Biochemist: The target is NADH-quinone oxidoreductase subunit C from Bacteroidota.

Target sequence: MINNQTLVEEISGQFGEKVRGFEENSGILSFVASPEDLLDIVSFLKEHPVLKFNFLTDITGIHFPDNEGAEFCSLYMLHSWENRIRVRIRVFLSKDNLEVPSLTPIFKGADWMEREAFDFYGIIYTGHPNLKRILNMEDMDYHPMRKEYALEDPTRRDKIDDLFGR

Starting minibinder sequence: GQNEEEENDYQMAMRRVRKFIYYAILWRDDKDKDYLREFIGLVEFLIMEIREMLADPEYYELTEEDQEELRKAIPFLKIILADLKRRLAQ

Predicted structure:
Amino acid sequence: MINNQTLVEEISGQFGEKVRGFEENSGILSFVASPEDLLDIVSFLKEHPVLKFNFLTDITGIHFPDNEGAEFCSLYMLHSWENRIRVRIRVFLSKDNLEVPSLTPIFKGADWMEREAFDFYGIIYTGHPNLKRILNMEDMDYHPMRKEYALEDPTRRDKIDDLFGR
Amino acid sequence: GQNEEEENDYQMAMRRVRKFIYYAILWRDDKDKDYLREFIGLVEFLIMEIREMLADPEYYELTEEDQEELRKAIPFLKIILADLKRRLAQ
Repeated sequence: MINNQTLVEEISGQFGEKVRGFEENSGILSFVASPEDLLDIVSFLKEHPVLKFNFLTDITGIHFPDNEGAEFCSLYMLHSWENRIRVRIRVFLSKDNLEVPSLTPIFKGADWMEREAFDFYGIIYTGHPNLKRILNMEDMDYHPMRKEYALEDPTRRDKIDDLFGR
Repeated sequence: GQNEEEENDYQMAMRRVRKFIYYAILWRDDKDKDYLREFIGLVEFLIMEIREMLADPEYYELTEEDQEELRKAIPFLKIILADLKRRLAQ
């Protein structure tokens, strides 16, 4: 079984000083990487014959307005199906340079996750095939991030059909 | 949300449920079938994670309310999954 200590050893052994700030939060290993190293690190995690991080389950952003020179963070959650283990990558970005390479060459699901983060935080995912705002499509009365769509009536198909069929 | 790393497993799962509903609504512009296949995999994986949490709620420190919300999420995810599979077949 792969644990967080094994992850630290494998990741730091491969990338040395390119990865830093290892910590655990709620059992999930987290570390920091620079934008220029992101693609190599994610490719390594996905293609590693043992680690096999084959799911990119989330991309989101955080805004730290008081953290001068690193006011934004692009967060990546990767999950190994086989090993039942997660890892989080943090990429800090300056408000003066909000660019980070797109993960779409590695994970096709990054397409809409990066579009969402761009829409909400202004983070630019360089190389994304269609990076555009989603908000114009969210001017509808529905608030997809609101809890009631997901939790109020899970058998009510009419809300989903309305959004798709009208 | 300044510290999303403080989310527990329940909170992370439910945030992903809400995001996947959002993505399913917006996916209508994407004609690349490989994206549909990957999204199907992500939805199937989330359903599996939710079932795992419901099978051992004490381990995941789920309240009864948490469990009820997770149980409600599965049918929504299955609706999303059926829609994605239908679009893939077209």

Structural biologist: Every structure and outcome here reflects a computed view of the interface rather than a measurement.

Biochemist: What does K to M at position 19 do in the binder?

Structural biologist: It is predicted to be tolerated, without gain, so the parent sequence stays. In helix 1, K19 forms salt bridges with target D58 and E116 and a hydrogen bond to the I59 backbone. Methionine keeps only packing against E116. The pose shifts, and new contacts near the binder's N terminus may compensate.

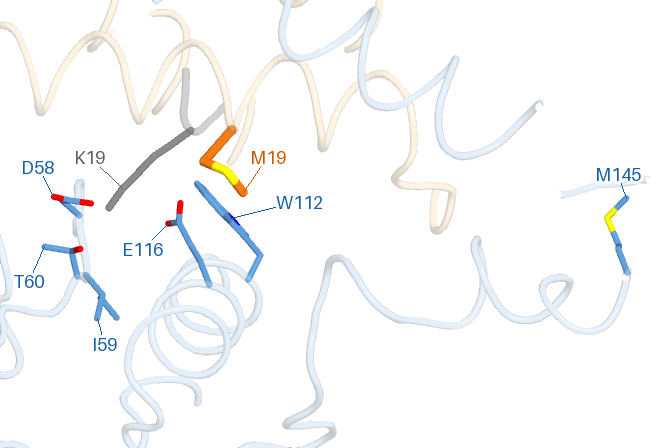
K to M at position 19, old side chain gray and new orange, with target D58, I59 and E116 in blue. In every panel, a dashed line is a polar contact in that particular model; only those that persist from model to model count as bonds in the text.

Biochemist: And L to F at position 42, with D to T at position 83?

Structural biologist: This mutant comes out far behind in the prediction. L42, in helix 2, rests against target T57 and W112, while D83, in helix 3, makes no steady contact. The mutant cannot be placed reliably. Crowding by the larger ring is plausible, but neither edit is isolated.

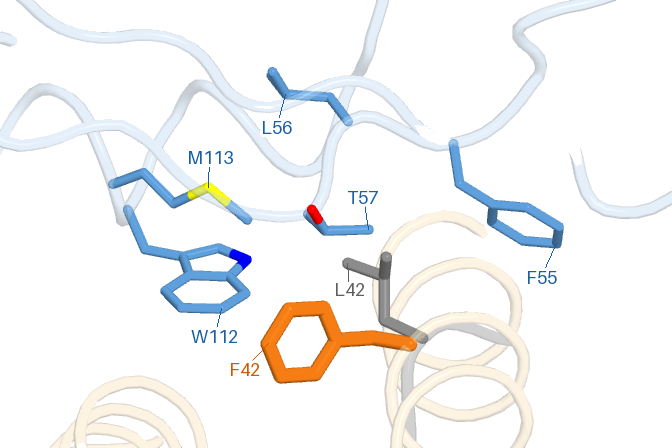
L to F at position 42, with target F55, T57 and W112.

Biochemist: How about Q to Y at position 2, plus E to K at position 69?

Structural biologist: The pair is expected to reduce affinity. Binder Q2 lies in the opening loop against target F64, and E69 in helix 3 has no regular partner. The new binding arrangement is uncertain, leaving the loss unexplained.

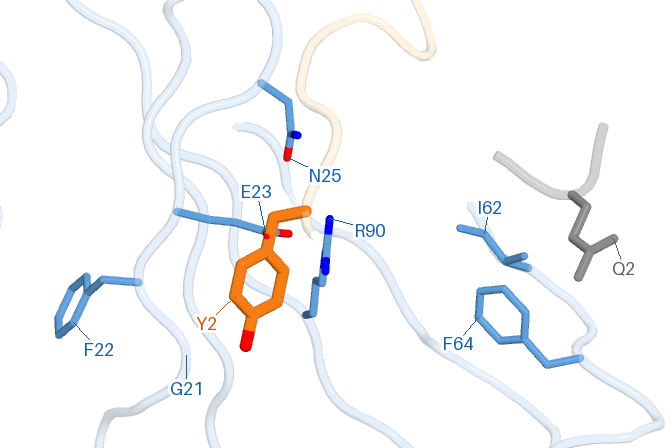
Q to Y at position 2, laid onto the earlier pose, with target I62 and F64.

Biochemist: What happens with F to L at position 39?

Structural biologist: It is predicted to bind worse. F39 in helix 2 meets target W112, and no dependable pose emerges with leucine. The smaller side chain may cover tryptophan's broad ring less well.

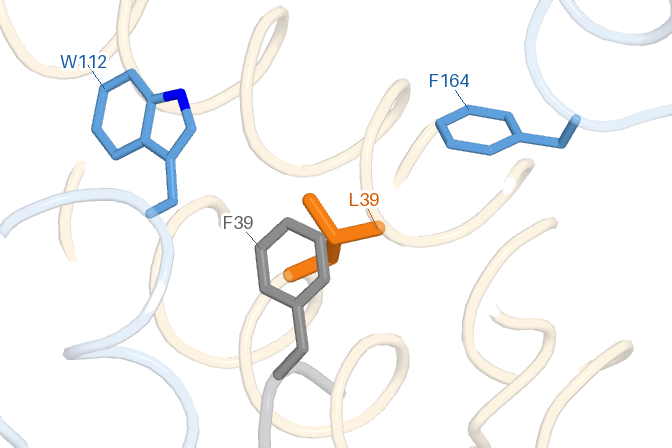
F to L at position 39, with target W112 and F164.

Biochemist: And E to D at position 5?

Structural biologist: The prediction is essentially unchanged, so glutamate stays. This loop residue leans against target R90 and forms a salt bridge with it. The shorter aspartate loses the packing but keeps the bridge, which may be what matters, and no longer sits close to the like-charged target E23.

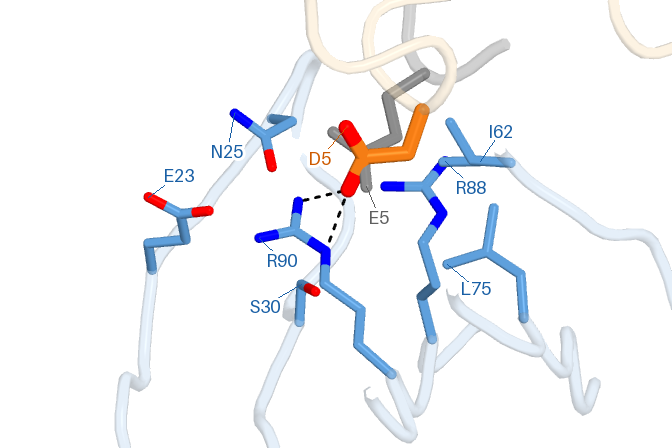
E to D at position 5, with target E23 and R90.

Biochemist: How does I to V at position 21 fare?

Structural biologist: It is predicted to be damaging. Valine is just one carbon smaller, yet the mutant has no convincing placement. I21, in helix 1, lacks a steady target contact in this parent sequence, so the contacts don't explain it.

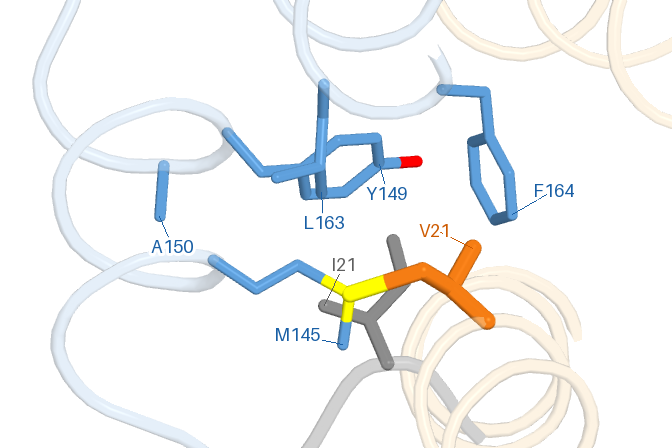
I to V at position 21, with target Y149 and F164.

Biochemist: What about F to W at position 45?

Structural biologist: That comes out behind in the prediction. F45 in helix 2 nestles among target F55, T57, H79 and W81. With tryptophan the pose is unresolved, perhaps because the double ring is too bulky.

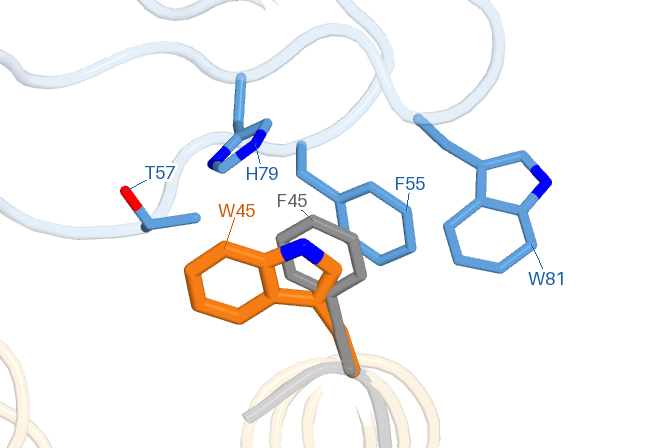
F to W at position 45, laid onto the earlier pose, with target F55, H79 and W81.

Biochemist: And E to G at position 49?

Structural biologist: Predicted binding is much worse. Binder E49 only grazes target H79, which hardly explains losing a reliable pose. Glycine's flexibility may destabilize helix 2, which carries several interface residues.

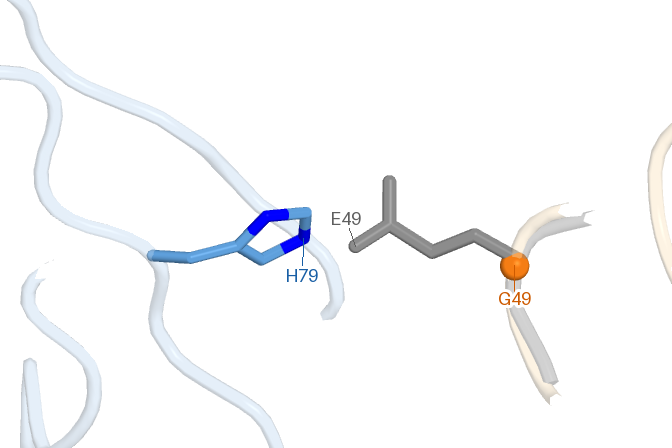
E to G at position 49, laid onto the earlier pose, with target H79.

Biochemist: What of D to N at position 29, with E to T at position 38?

Structural biologist: Together they are expected to reduce affinity. Loop residue D29 has no consistent partner, but E38 in helix 2 hydrogen-bonds to the backbone of target K108 and G109. Threonine may not reach that far, though paired edits and an uncertain pose leave the cause open.

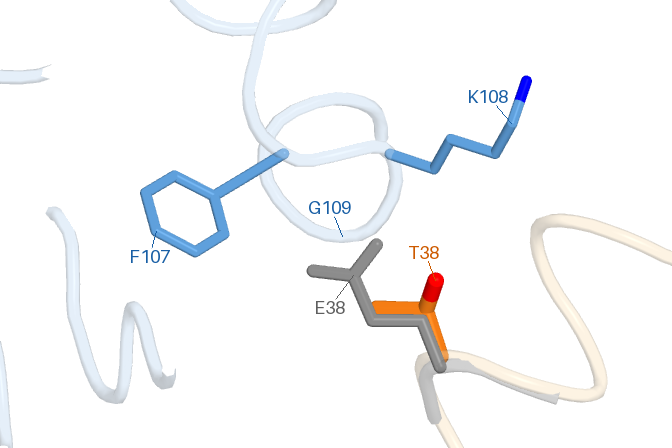
E to T at position 38, laid onto the earlier pose, with target K108 and G109.

Biochemist: How about E to D at position 4?

Structural biologist: It comes out level in the prediction, so the starting design remains the parent sequence. In the opening loop, E4 merely brushes target T60, G61 and I62. Aspartate makes no lasting contact, but there was probably little to lose.

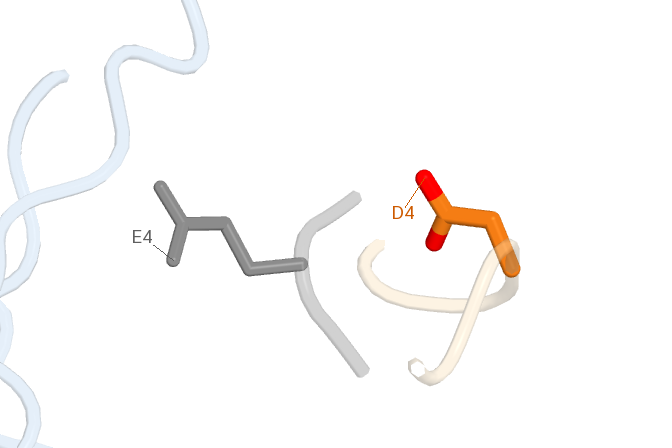
E to D at position 4, with the old binder laid onto the new pose.

Biochemist: And F to Y at position 20?

Structural biologist: This mutant is predicted to bind far better and becomes the parent sequence. F20 in helix 1 has no steady partner, whereas tyrosine hydrogen-bonds to the backbone of target T57. Its added hydroxyl probably anchors the helix. The pose also shifts, bringing binder L42 against target F55.

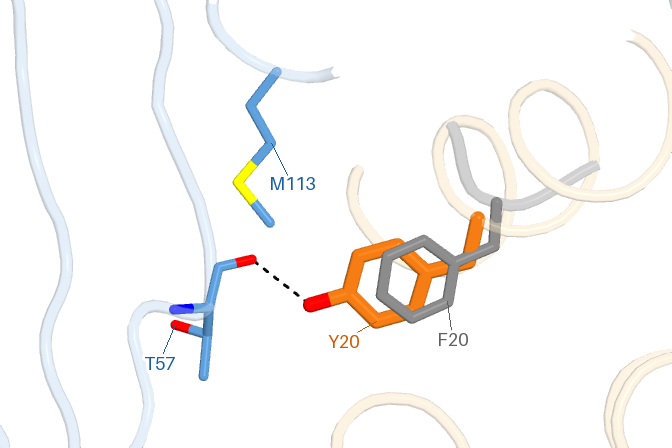
F to Y at position 20, with target T57 and M113.

Biochemist: What does F to L at position 45 do?

Structural biologist: It is expected to enhance affinity and is carried forward. Leucine gives up target T57 but retains F55, H79 and W81. A compact hydrophobic side chain may settle more easily among those rings.

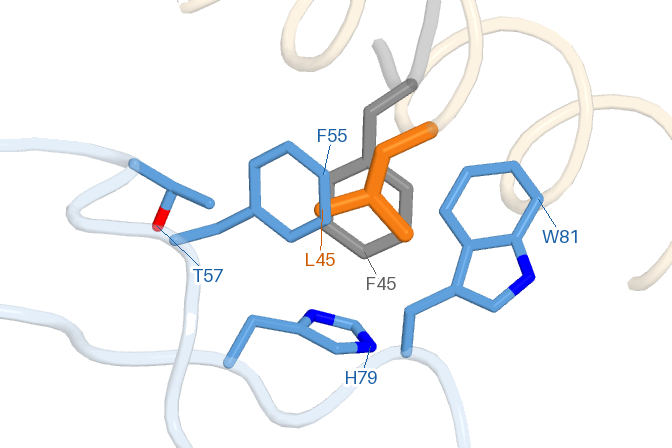
F to L at position 45, with target F55, T57, H79 and W81.

Biochemist: And L to H at position 45?

Structural biologist: Histidine falls behind in the prediction, so leucine stays. It still meets target F55 and W81 but loses H79. A polar ring probably suits this largely hydrophobic patch less well.

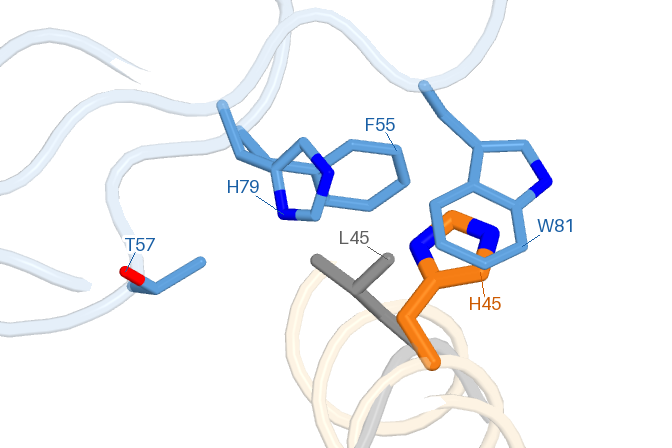
L to H at position 45, with target F55, H79 and W81.

Biochemist: How does E to P at position 4 fare?

Structural biologist: It is predicted to be advantageous and joins the parent sequence. Glutamate here now has no steady contact, while proline sits against target T60, I62 and L75. Its nonpolar ring seems to suit that surface and may stiffen the loop. Binder E5 also gains packing against target L75 and R90.

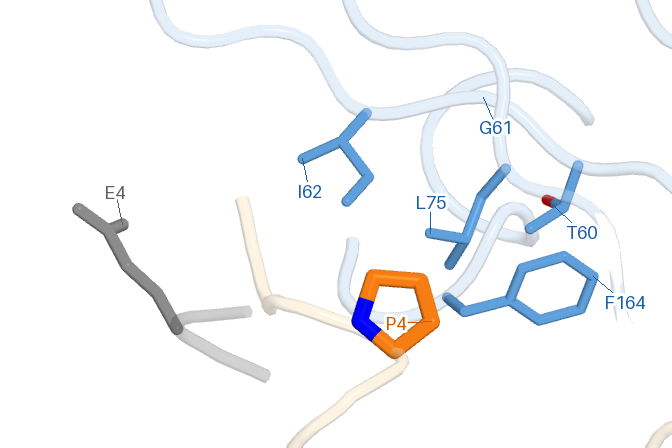
E to P at position 4, the old binder laid onto the new pose, with target T60, I62 and L75.

Biochemist: What about Y to L at position 22, with W to S at position 27?

Structural biologist: The pair comes out ahead in the prediction, and both helix 1 edits are kept. Y22 lies against target I134 and L135, whereas leucine just skims target M137. Serine, like the tryptophan it replaces, touches target W112. Smaller side chains may let the binder seat better, and its E38 regains packing against target G109, but neither edit can be credited alone.

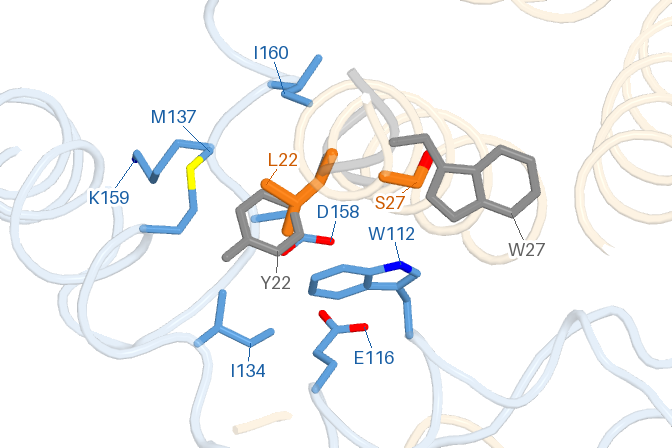
Y to L at position 22 and W to S at position 27, with target W112, I134 and M137.

Biochemist: And D to E at position 9, with F to V at position 76?

Structural biologist: Predicted binding is about the same, and neither is kept. In helix 1, either acid forms the salt bridge with target R86. In helix 3, valine loses only a glancing contact with target L163. Binder E52 also loses its bridge to target R84, with no evident net cost.

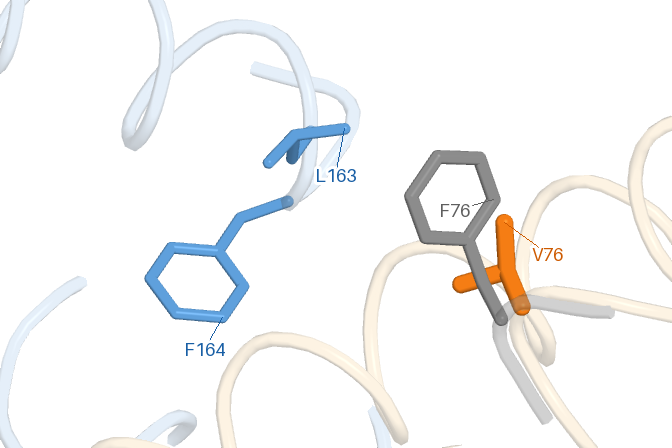
F to V at position 76, with target L163 and F164.

Biochemist: Which design is best overall?

Structural biologist: The one carrying P4, Y20, L22, S27 and L45. It is predicted to bind far better than the start, with a confidently modelled interface.

Final sequence: GQNPEEENDYQMAMRRVRKYILYAILSRDDKDKDYLREFIGLVELLIMEIREMLADPEYYELTEEDQEELRKAIPFLKIILADLKRRLAQ

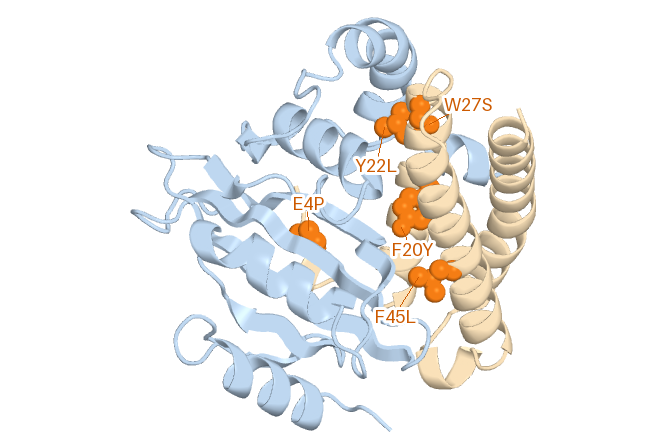
The final complex, target pale blue and binder pale orange, with side chains that differ from the start as orange spheres.

Biochemist: So what does this target want from a binder?

Structural biologist: The predictions most strongly favor tyrosine at binder position 20, bonding to the target's T57 backbone. They also favor compact nonpolar residues: proline at 4 against target I62 and L75, and leucine at 45 among target F55, H79 and W81. Leucine at 22 and serine at 27 are favored as a pair. Acids at 5 and 9 meet target arginines, with either length apparently tolerated, while K19's salt bridges seem replaceable.

In the binder, they favor keeping I21 and F39 and, less certainly, E38 and L42, which change only in double mutants. They argue against tryptophan or histidine at 45, and especially against glycine at 49.